# Antibody variants against a Mesorhizobium immunoglobulin-like domain

The target was a bacterial spore germination immunoglobulin-like domain-containing protein from Mesorhizobium.

Target sequence: MEVTVRGTLPVGDTTENVTYFILDTAKRAIVGQVILPKAVPRSLAVSLTVKVPSTAGSLAIGTFDDGGNFQVASFLRVEIPAVDPSADRSDGAVGPSGR

Starting antibody Fv, with each chain numbered sequentially: VH: QVQLVQSGAEVKKPGSSVKVSCKASGYKFTANAMHWVRQAPGQGLEWMGEILIGYDYTDYNQRFKGRVTITADESTSTAYMELSSLRSEDTAVYYCARSKRGHYHILDIWGQGTLVTVSS VL: DIVMTQTPLSLSVTPGQPASISCRSSQSLLLYGDNLYLHWYLQKPGQSPQLLIYQLSKRASGVPDRFSGSGSGTDFTLKISRVEAEDVGVYYCMQVLQSPRTFGQGTKLEIK

Modelled complex:
Amino acid sequence: MEVTVRGTLPVGDTTENVTYFILDTAKRAIVGQVILPKAVPRSLAVSLTVKVPSTAGSLAIGTFDDGGNFQVASFLRVEIPAVDPSADRSDGAVGPSGR
Amino acid sequence: QVQLVQSGAEVKKPGSSVKVSCKASGYKFTANAMHWVRQAPGQGLEWMGEILIGYDYTDYNQRFKGRVTITADESTSTAYMELSSLRSEDTAVYYCARSKRGHYHILDIWGQGTLVTVSS
Amino acid sequence: DIVMTQTPLSLSVTPGQPASISCRSSQSLLLYGDNLYLHWYLQKPGQSPQLLIYQLSKRASGVPDRFSGSGSGTDFTLKISRVEAEDVGVYYCMQVLQSPRTFGQGTKLEIK
Repeated sequence: MEVTVRGTLPVGDTTENVTYFILDTAKRAIVGQVILPKAVPRSLAVSLTVKVPSTAGSLAIGTFDDGGNFQVASFLRVEIPAVDPSADRSDGAVGPSGR
Repeated sequence: QVQLVQSGAEVKKPGSSVKVSCKASGYKFTANAMHWVRQAPGQGLEWMGEILIGYDYTDYNQRFKGRVTITADESTSTAYMELSSLRSEDTAVYYCARSKRGHYHILDIWGQGTLVTVSS
Repeated sequence: DIVMTQTPLSLSVTPGQPASISCRSSQSLLLYGDNLYLHWYLQKPGQSPQLLIYQLSKRASGVPDRFSGSGSGTDFTLKISRVEAEDVGVYYCMQVLQSPRTFGQGTKLEIK
């Protein structure tokens, strides 16, 4: 499926592009990644799609620090497309198995 | 000292599988990625795939779709590459190589290589 | 897949003379103004590959300053200002912008 990565990159001091990883928090598994530009000299709004496998649980987006720990990028969010309303009831989220 | 030590040479029959190990020492295994690269006799280098250690994230060259499995055991600092349904064309030296996590994939440390010979 | 094409595939050089190896990508390696997704490796006879130049132009640890890398977009060059006997081997460029990561065919450098 495709998800939307959206948000505003804060003004940074990096001279290089940054890899952001998409984490399935329930499985503790990386399910996607995206390279985003440096936000210099001003902040930068981003909105792009990333392919991820079908998943259960919530998605987080972030980076790894030097110790290998995942750091959530709170200025970004991962948006899952709405379920097609014609397929069943309104999009809505937490469905039972068999969605 | 940072090093990658691979398992020894193997001789295999067509249709079988091989699993090559790559033991890391001298650096933090979980903060890095491991890549696998092969080289057929007299030929160039071919990237097979990578794993991000600690998060079970793998990325495979589609050329090997369904035949390559890359895994890691954090408790032993060892990465593995398994190639199934072996063919004579899979005769090659198989290398593991480390990169730091990120998007530049700089292969700064290489294993000694493992010769896999596939013959009938 | 991004195809990496090296020229020449073989090079015979008198010691002390310069050498130049070209690497061309089938697609631009430029992303958001960043063109650092190209590395060079040297495989000496009987050895594993070793990192030579990373991120277009940065020399790996222990690599002499007679090695330099340059380029942009689709066109990249490795230069050796004065070839020495220890430089014998096969040189590979590698793109890492997208999966699969791909190498050039290799350029074999020999001493004449």

All structures and changes in binding were predicted by computer, and none was measured at the bench.

## Heavy CDR-H2 and CDR-H3 around target Phe64

Trial 1 introduced heavy Tyr55Trp and Gly102Ser. Relative to the starting design, predicted affinity was raised greatly. Trp55 lay against the same target residues as the tyrosine (Leu23, Arg28, Ile30 and Phe64), and its larger ring may have covered this mostly nonpolar patch better. Gly102 had grazed target Thr19 and Phe21, whereas Ser102 grazed Asn17. The antibody also shifted, and heavy Arg101 gained a salt bridge to target Asp66. Neither mutation could be credited alone, and both entered the baseline, the best design so far.

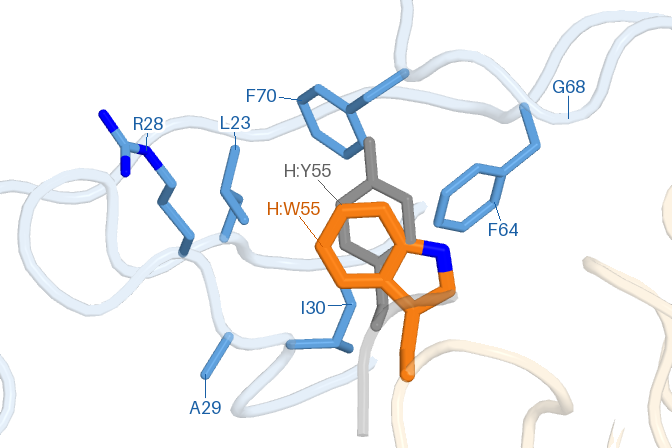
Heavy Tyr55Trp beside target Leu23, Arg28, Ile30 and Phe64, with the old side chain gray, the new one orange and target residues blue. Dashes in these pictures mark polar contacts in a single prediction; some don't hold up in repeat predictions, and the text doesn't count them.

Trial 2 paired heavy Leu52Gly with Tyr104Asn, and the computed call was far worse. Leu52 had rested on target Phe21, Ile30 and Phe64, and Tyr104 on target Thr19 and Phe21. The variant could not be placed reliably, so its contacts were unknown. Removing leucine from a hydrophobic cluster was one plausible cause, and the baseline stood.

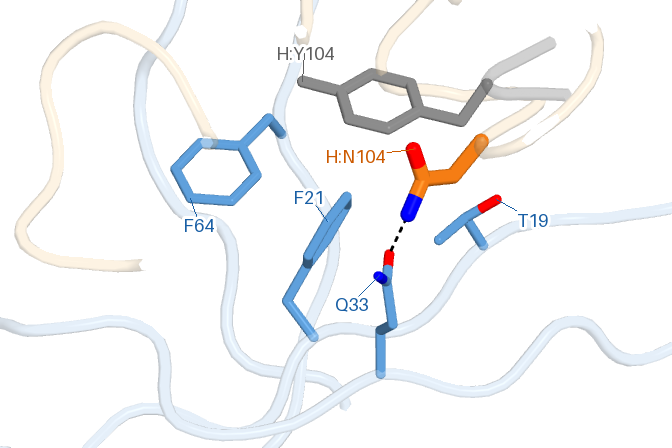
Heavy Tyr104Asn with target Thr19, Phe21, Gln33 and Phe64.

In trial 3, predicted affinity for the heavy Trp55Phe and Arg101Glu variant went down sharply. In a shifted pose, Phe55 kept only target Phe64 from the tryptophan's patch. Arg101 had touched target Phe64, hydrogen-bonded to the backbone of Asp65 and Asp66, and paired with the charge of Asp66, but Glu101 made no lasting contact. Repulsion from this acidic loop probably contributed, and both mutations were dropped.

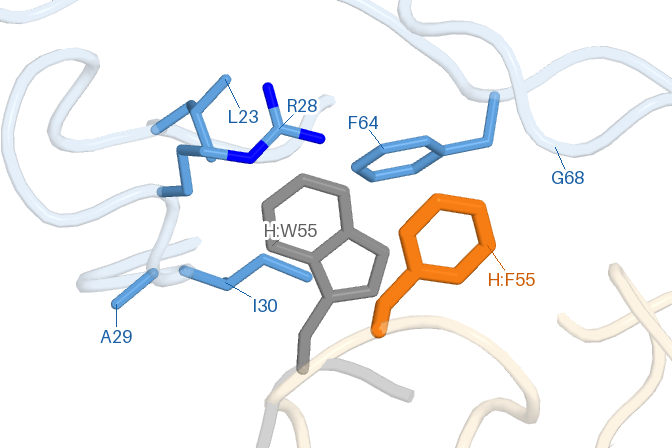
Heavy Trp55Phe with target Leu23, Arg28, Ile30 and Phe64.

Once heavy Trp55Arg and Ser102Lys were applied in trial 4, binding was expected to stay about level with the baseline. Arg55 gave up target Leu23, Arg28 and Ile30, kept Phe64 and hydrogen-bonded to the Gly68 backbone. Lys102 brushed target Thr19 instead of Asn17. New polar contacts may have offset the lost packing, but the baseline was unchanged.

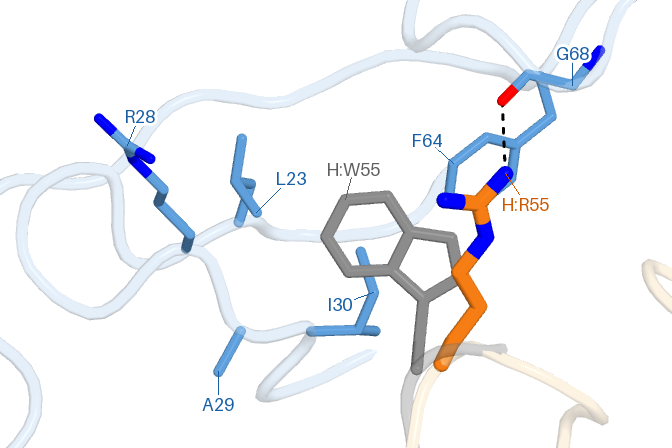
Heavy Trp55Arg with target Leu23, Ile30, Phe64 and Gly68.

## Light CDR-L1 and the heavy loops along the target's strands

In trial 5, modelled binding of the light Tyr32Gly and Leu36Phe variant fell far short of the baseline. Tyr32 had covered target Leu36, Pro37, Leu44, Val46 and Leu48 and hydrogen-bonded to the Ser47 backbone, whereas glycine only skimmed Pro37 and Leu44. Light Phe36 leaned on target Asn17 but lost the leucine's backbone hydrogen bond to it, along with packing against Thr15 and Glu16. Either the uncovered hydrophobic patch or these lost contacts could have been responsible, and neither mutation was kept.

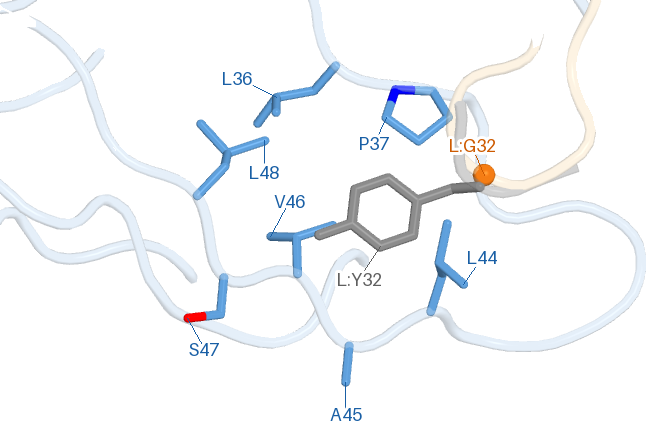
Light Tyr32Gly with target Leu36, Pro37, Leu44, Val46 and Leu48.

The antibody of trial 6, with heavy Tyr104Gln and light Leu36Phe, was predicted to bind much less avidly than the baseline. Gln104 left target Thr19 and Phe21 for Asn17, hydrogen-bonding to its backbone. Light Phe36 scarcely reached Asn17, and heavy His103 lost its hydrogen bond to target Glu16, as it had in trial 5. The repetition suggested that a rigid ring fitted poorly at light 36, and the pair was discarded.

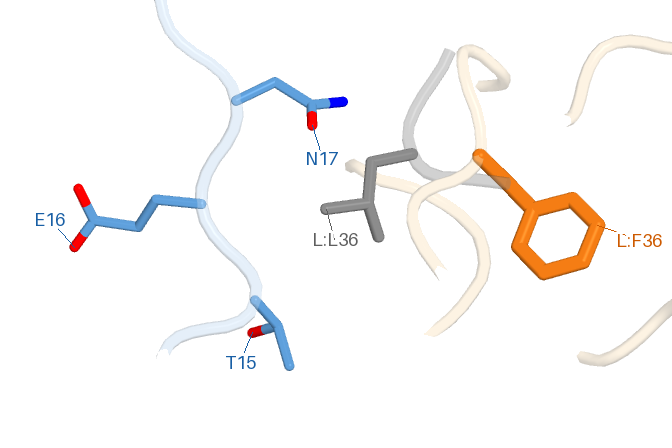
Light Leu36Phe with target Thr15, Glu16 and Asn17.

Trial 7 introduced heavy Tyr57Arg and Tyr104Gly. Relative to the baseline, predicted affinity was lowered greatly. Tyr57 had spanned target Phe21 and the strand from Ile30 to Gln33, with a hydrogen bond to Gln33, while Tyr104 also met Phe21. No dependable complex emerged, perhaps because both rings were removed from that surface at once. The baseline remained.

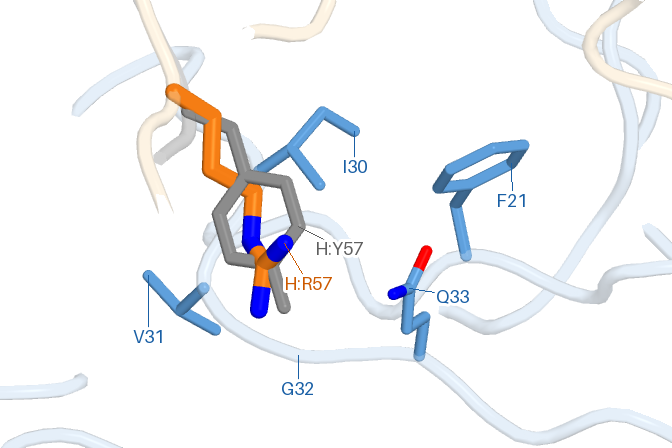
Heavy Tyr57Arg with target Phe21 and Ile30 through Gln33.

Trial 8 combined light Leu31Arg and Tyr32Gly, and the computed call was worse. Arg31 replaced the leucine's glancing contacts with a hydrogen bond to the backbone of target Ile35, while Gly32 again left most of the hydrophobic patch bare. The drop was smaller than in trial 5, possibly because Arg31 compensated or because light Leu36 was intact. Neither mutation was retained.

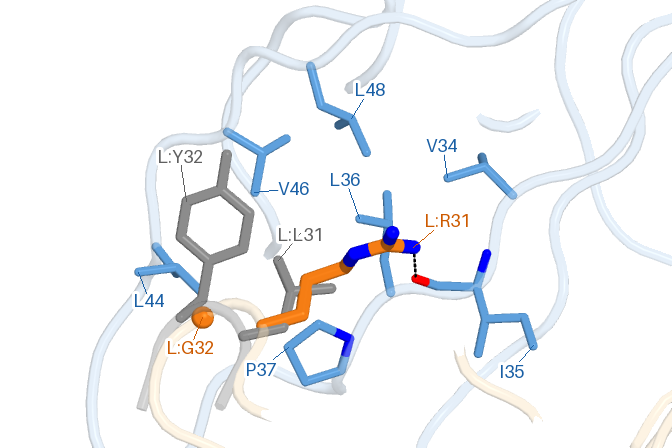
Light Leu31Arg and Tyr32Gly with target Ile35, Leu36, Pro37 and Leu44.

In trial 9, predicted affinity for the heavy Leu52Ile and light Leu36Phe variant went down steeply. Ile52 held target Phe21 but lost Ile30 and Phe64, perhaps because it branches closer to the backbone. Light Phe36 kept target Thr15 and the hydrogen bond to Asn17 this time, but lost Glu16. Hydrophobic character without the matching shape seemed insufficient, and the variant was set aside.

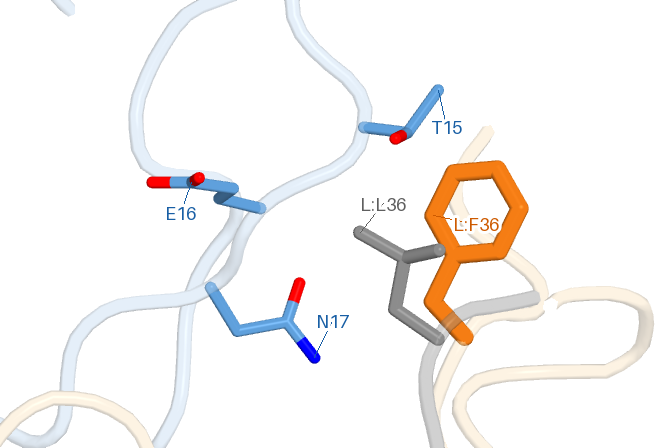
Light Leu36Phe beside target Thr15, Glu16 and Asn17.

Once heavy Ala31Leu and light Tyr37Trp were applied in trial 10, binding was expected to decrease. Heavy Leu31 pressed against target Gly67 and Gly68, where alanine had only grazed Gly68. Light Trp37 added target Leu36 and Pro37 to the tyrosine's Asn17 and Ile35. However, heavy Tyr57 and His103 lost their hydrogen bonds to target Gln33 and Glu16, respectively. The extra bulk may have disturbed the fit elsewhere, and the baseline held.

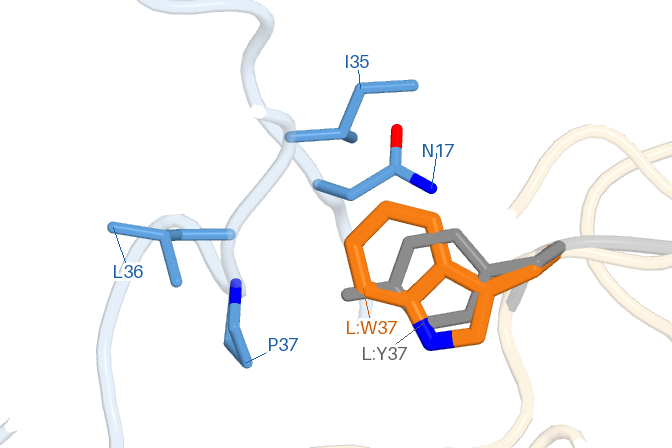
Light Tyr37Trp with target Asn17, Ile35, Leu36 and Pro37.

## The heavy chain over target Phe21 and Ile30

In trial 11, modelled binding of the heavy Leu52Tyr and Tyr104His variant underperformed the baseline by a wide margin. Tyr52 retained target Phe21 and Ile30 but lost Phe64, and His104 left Thr19 and Phe21 without finding a steady partner. The pose moved, pulling heavy Tyr57 off target Val31 and Gly32. Tyrosine may have been too large for the leucine's place, and both mutations were rejected.

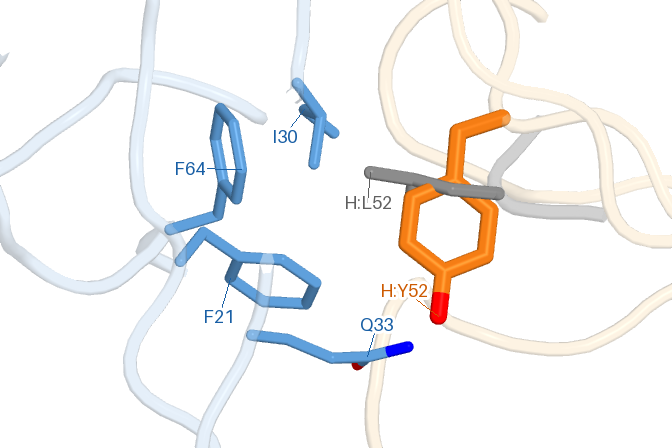
Heavy Leu52Tyr with target Phe21, Ile30, Gln33 and Phe64.

The antibody of trial 12, with heavy Trp55Val and Tyr104Arg, was predicted to bind far less avidly than the baseline. Val55 reached only target Phe64, and Arg104 made just faint contact with target Thr19. Neighbouring heavy Leu52 and Tyr57 also lost packing. Unlike Arg55, valine offered no hydrogen bond in exchange for the lost ring, which may partly explain the difference. The baseline was kept.

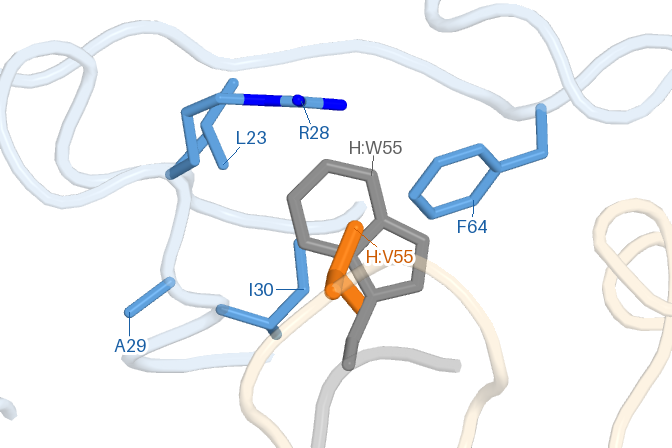
Heavy Trp55Val with target Leu23, Arg28, Ile30 and Phe64.

## The target's Ile35 strand, acidic loop and neighbouring surfaces

Trial 13 introduced light Tyr32Ala and Tyr37Phe. Relative to the baseline, predicted affinity was much lower. Ala32 retained only target Pro37 from the tyrosine's broad patch, while Phe37 preserved the packing against target Asn17 and Ile35. The truncation at light 32 was therefore the likelier cause, although it was not isolated. Neither mutation went forward.

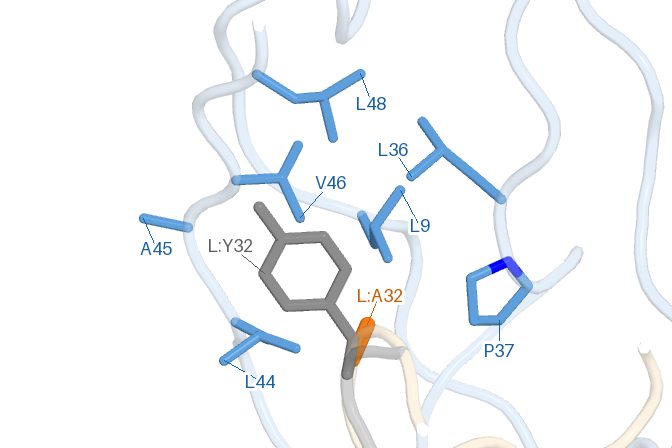
Light Tyr32Ala with target Leu36, Pro37, Leu44, Val46 and Leu48.

Trial 14 paired heavy Ala31Val with Arg101Lys, and the computed call was better. Val31 settled against target Gly68, which alanine had hardly reached. Lys101 gave up the arginine's contacts with target Phe64 and Asp65 but kept the packing, backbone hydrogen bond and salt bridge at Asp66. Modest added bulk together with a conserved positive charge appeared to suit this loop, and both mutations joined the baseline.

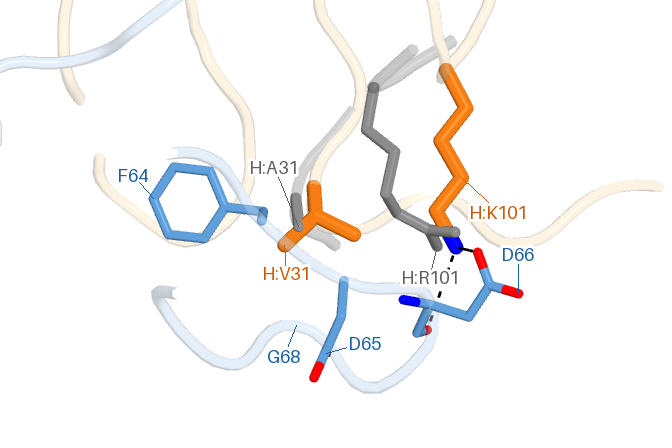
Heavy Ala31Val and Arg101Lys with target Phe64, Asp65, Asp66 and Gly68.

In trial 15, predicted affinity for the light Leu31Gln and Tyr37Arg variant went down sharply. Gln31 stayed in marginal contact near target Ile35 and Pro37, and Arg37 reproduced the tyrosine's packing and hydrogen bond at Ile35. Light Gln55 and Lys58 lost contacts with target Asn17 and Thr15, respectively, but the contacts did not clearly explain so large a fall. The pair was dropped.

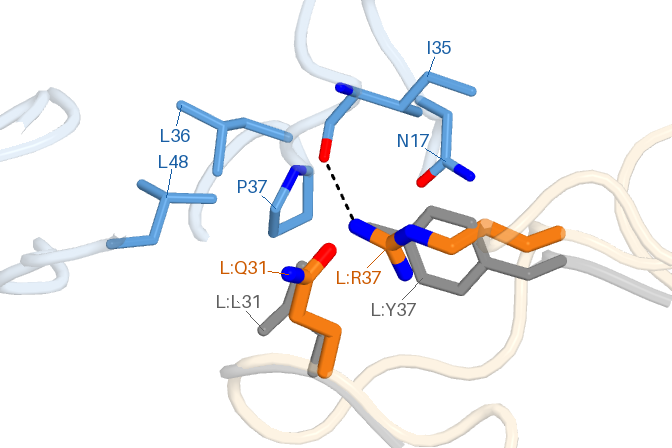
Light Leu31Gln and Tyr37Arg with target Asn17, Ile35, Pro37 and Leu48.

Once heavy Tyr104Asn and light Tyr32Phe were applied in trial 16, binding was expected to increase. Asn104 gave up target Phe21, stayed against Thr19, and hydrogen-bonded to Gln33 and, through its own backbone, to Thr19. Heavy Ser102 also paired its backbone with that of Thr19. Light Phe32 lost target Pro37 and the hydrogen bond to Ser47 but covered Leu36, Leu44, Val46 and Leu48, a nonpolar surface suited to a plain ring. Both mutations joined the baseline with their contributions unresolved. Because Asn104 was tolerated here, Leu52Gly became the stronger suspect in trial 2.

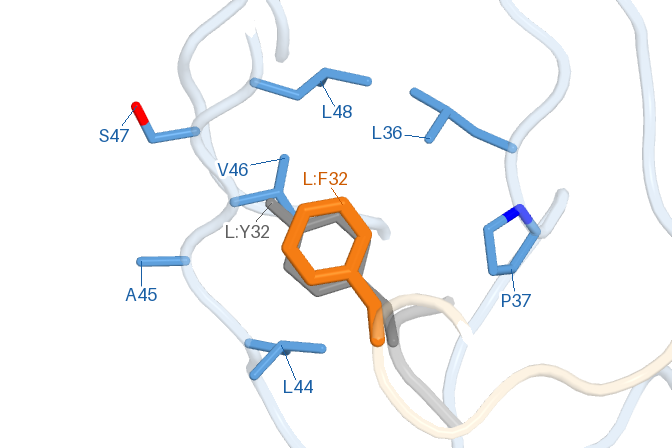
Light Tyr32Phe with target Leu36, Leu44, Val46, Ser47 and Leu48.

In trial 17, modelled binding of the heavy Tyr57Ser and light Leu31Asp variant fell far below the baseline. Ser57 only brushed target Ile30, where tyrosine had lain along Ile30, Val31 and Gly32. The pose shifted, and light Asp31 exchanged faint contacts with target Ile35 and Leu36 for a salt bridge to the target's terminal Arg99. That bridge apparently could not make up for the lost packing, and the baseline stood.

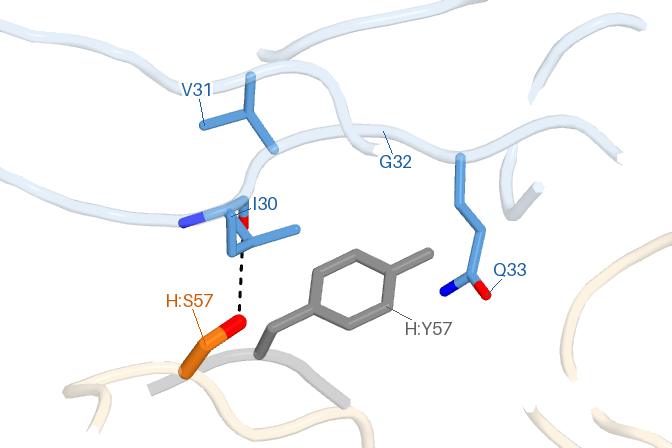
Heavy Tyr57Ser with target Ile30, Val31, Gly32 and Gln33.

## The whole interface

The best design came from trial 16 and was predicted to bind far better than the start. It carried heavy Ala31Val, Tyr55Trp, Arg101Lys, Gly102Ser and Tyr104Asn, together with light Tyr32Phe.

Final sequence: VH: QVQLVQSGAEVKKPGSSVKVSCKASGYKFTVNAMHWVRQAPGQGLEWMGEILIGWDYTDYNQRFKGRVTITADESTSTAYMELSSLRSEDTAVYYCARSKKSHNHILDIWGQGTLVTVSS VL: DIVMTQTPLSLSVTPGQPASISCRSSQSLLLFGDNLYLHWYLQKPGQSPQLLIYQLSKRASGVPDRFSGSGSGTDFTLKISRVEAEDVGVYYCMQVLQSPRTFGQGTKLEIK

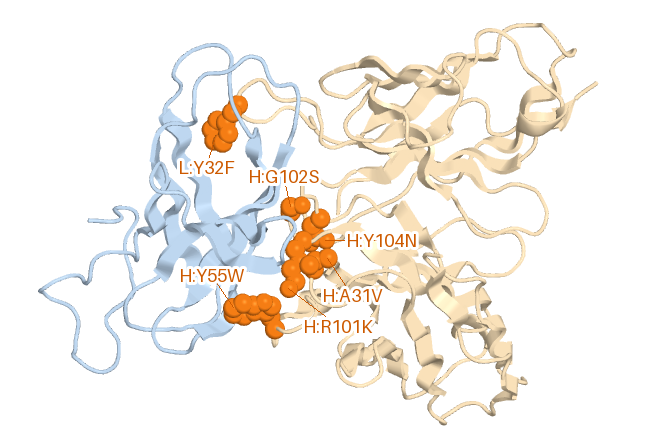
The final complex, with the target pale blue, the antibody pale orange and side chains that differ from the start as orange spheres.

The predictions favored covering a hydrophobic patch of the target with each chain. Heavy Leu52, Trp55 and Tyr57 covered the surface around target Phe21, Leu23, Ile30 and Phe64, although arginine at heavy 55 was tolerated alongside Lys102. An aromatic ring at light 32 covered target Leu36, Leu44, Val46 and Leu48 and needed no hydroxyl.

Elsewhere, the favored design used small polar residues at heavy 102 and 104, with backbone hydrogen bonds to target Thr19. Heavy Glu50 and Asn104 bonded to target Gln33, and heavy His103 to target Glu16. Light Leu36 lay along target Thr15 to Asn17, and light Tyr37 against target Ile35. Near the target's acidic loop, the predictions favored a positive charge at heavy 101, with lysine there and valine at heavy 31 the best pairing tried.

Because every trial changed two residues, these preferences remained inferences. The predictions argued against small residues at light 32 or heavy 57, reshaping heavy Leu52, an acid at heavy 101, and added ring bulk at light 36 or 37.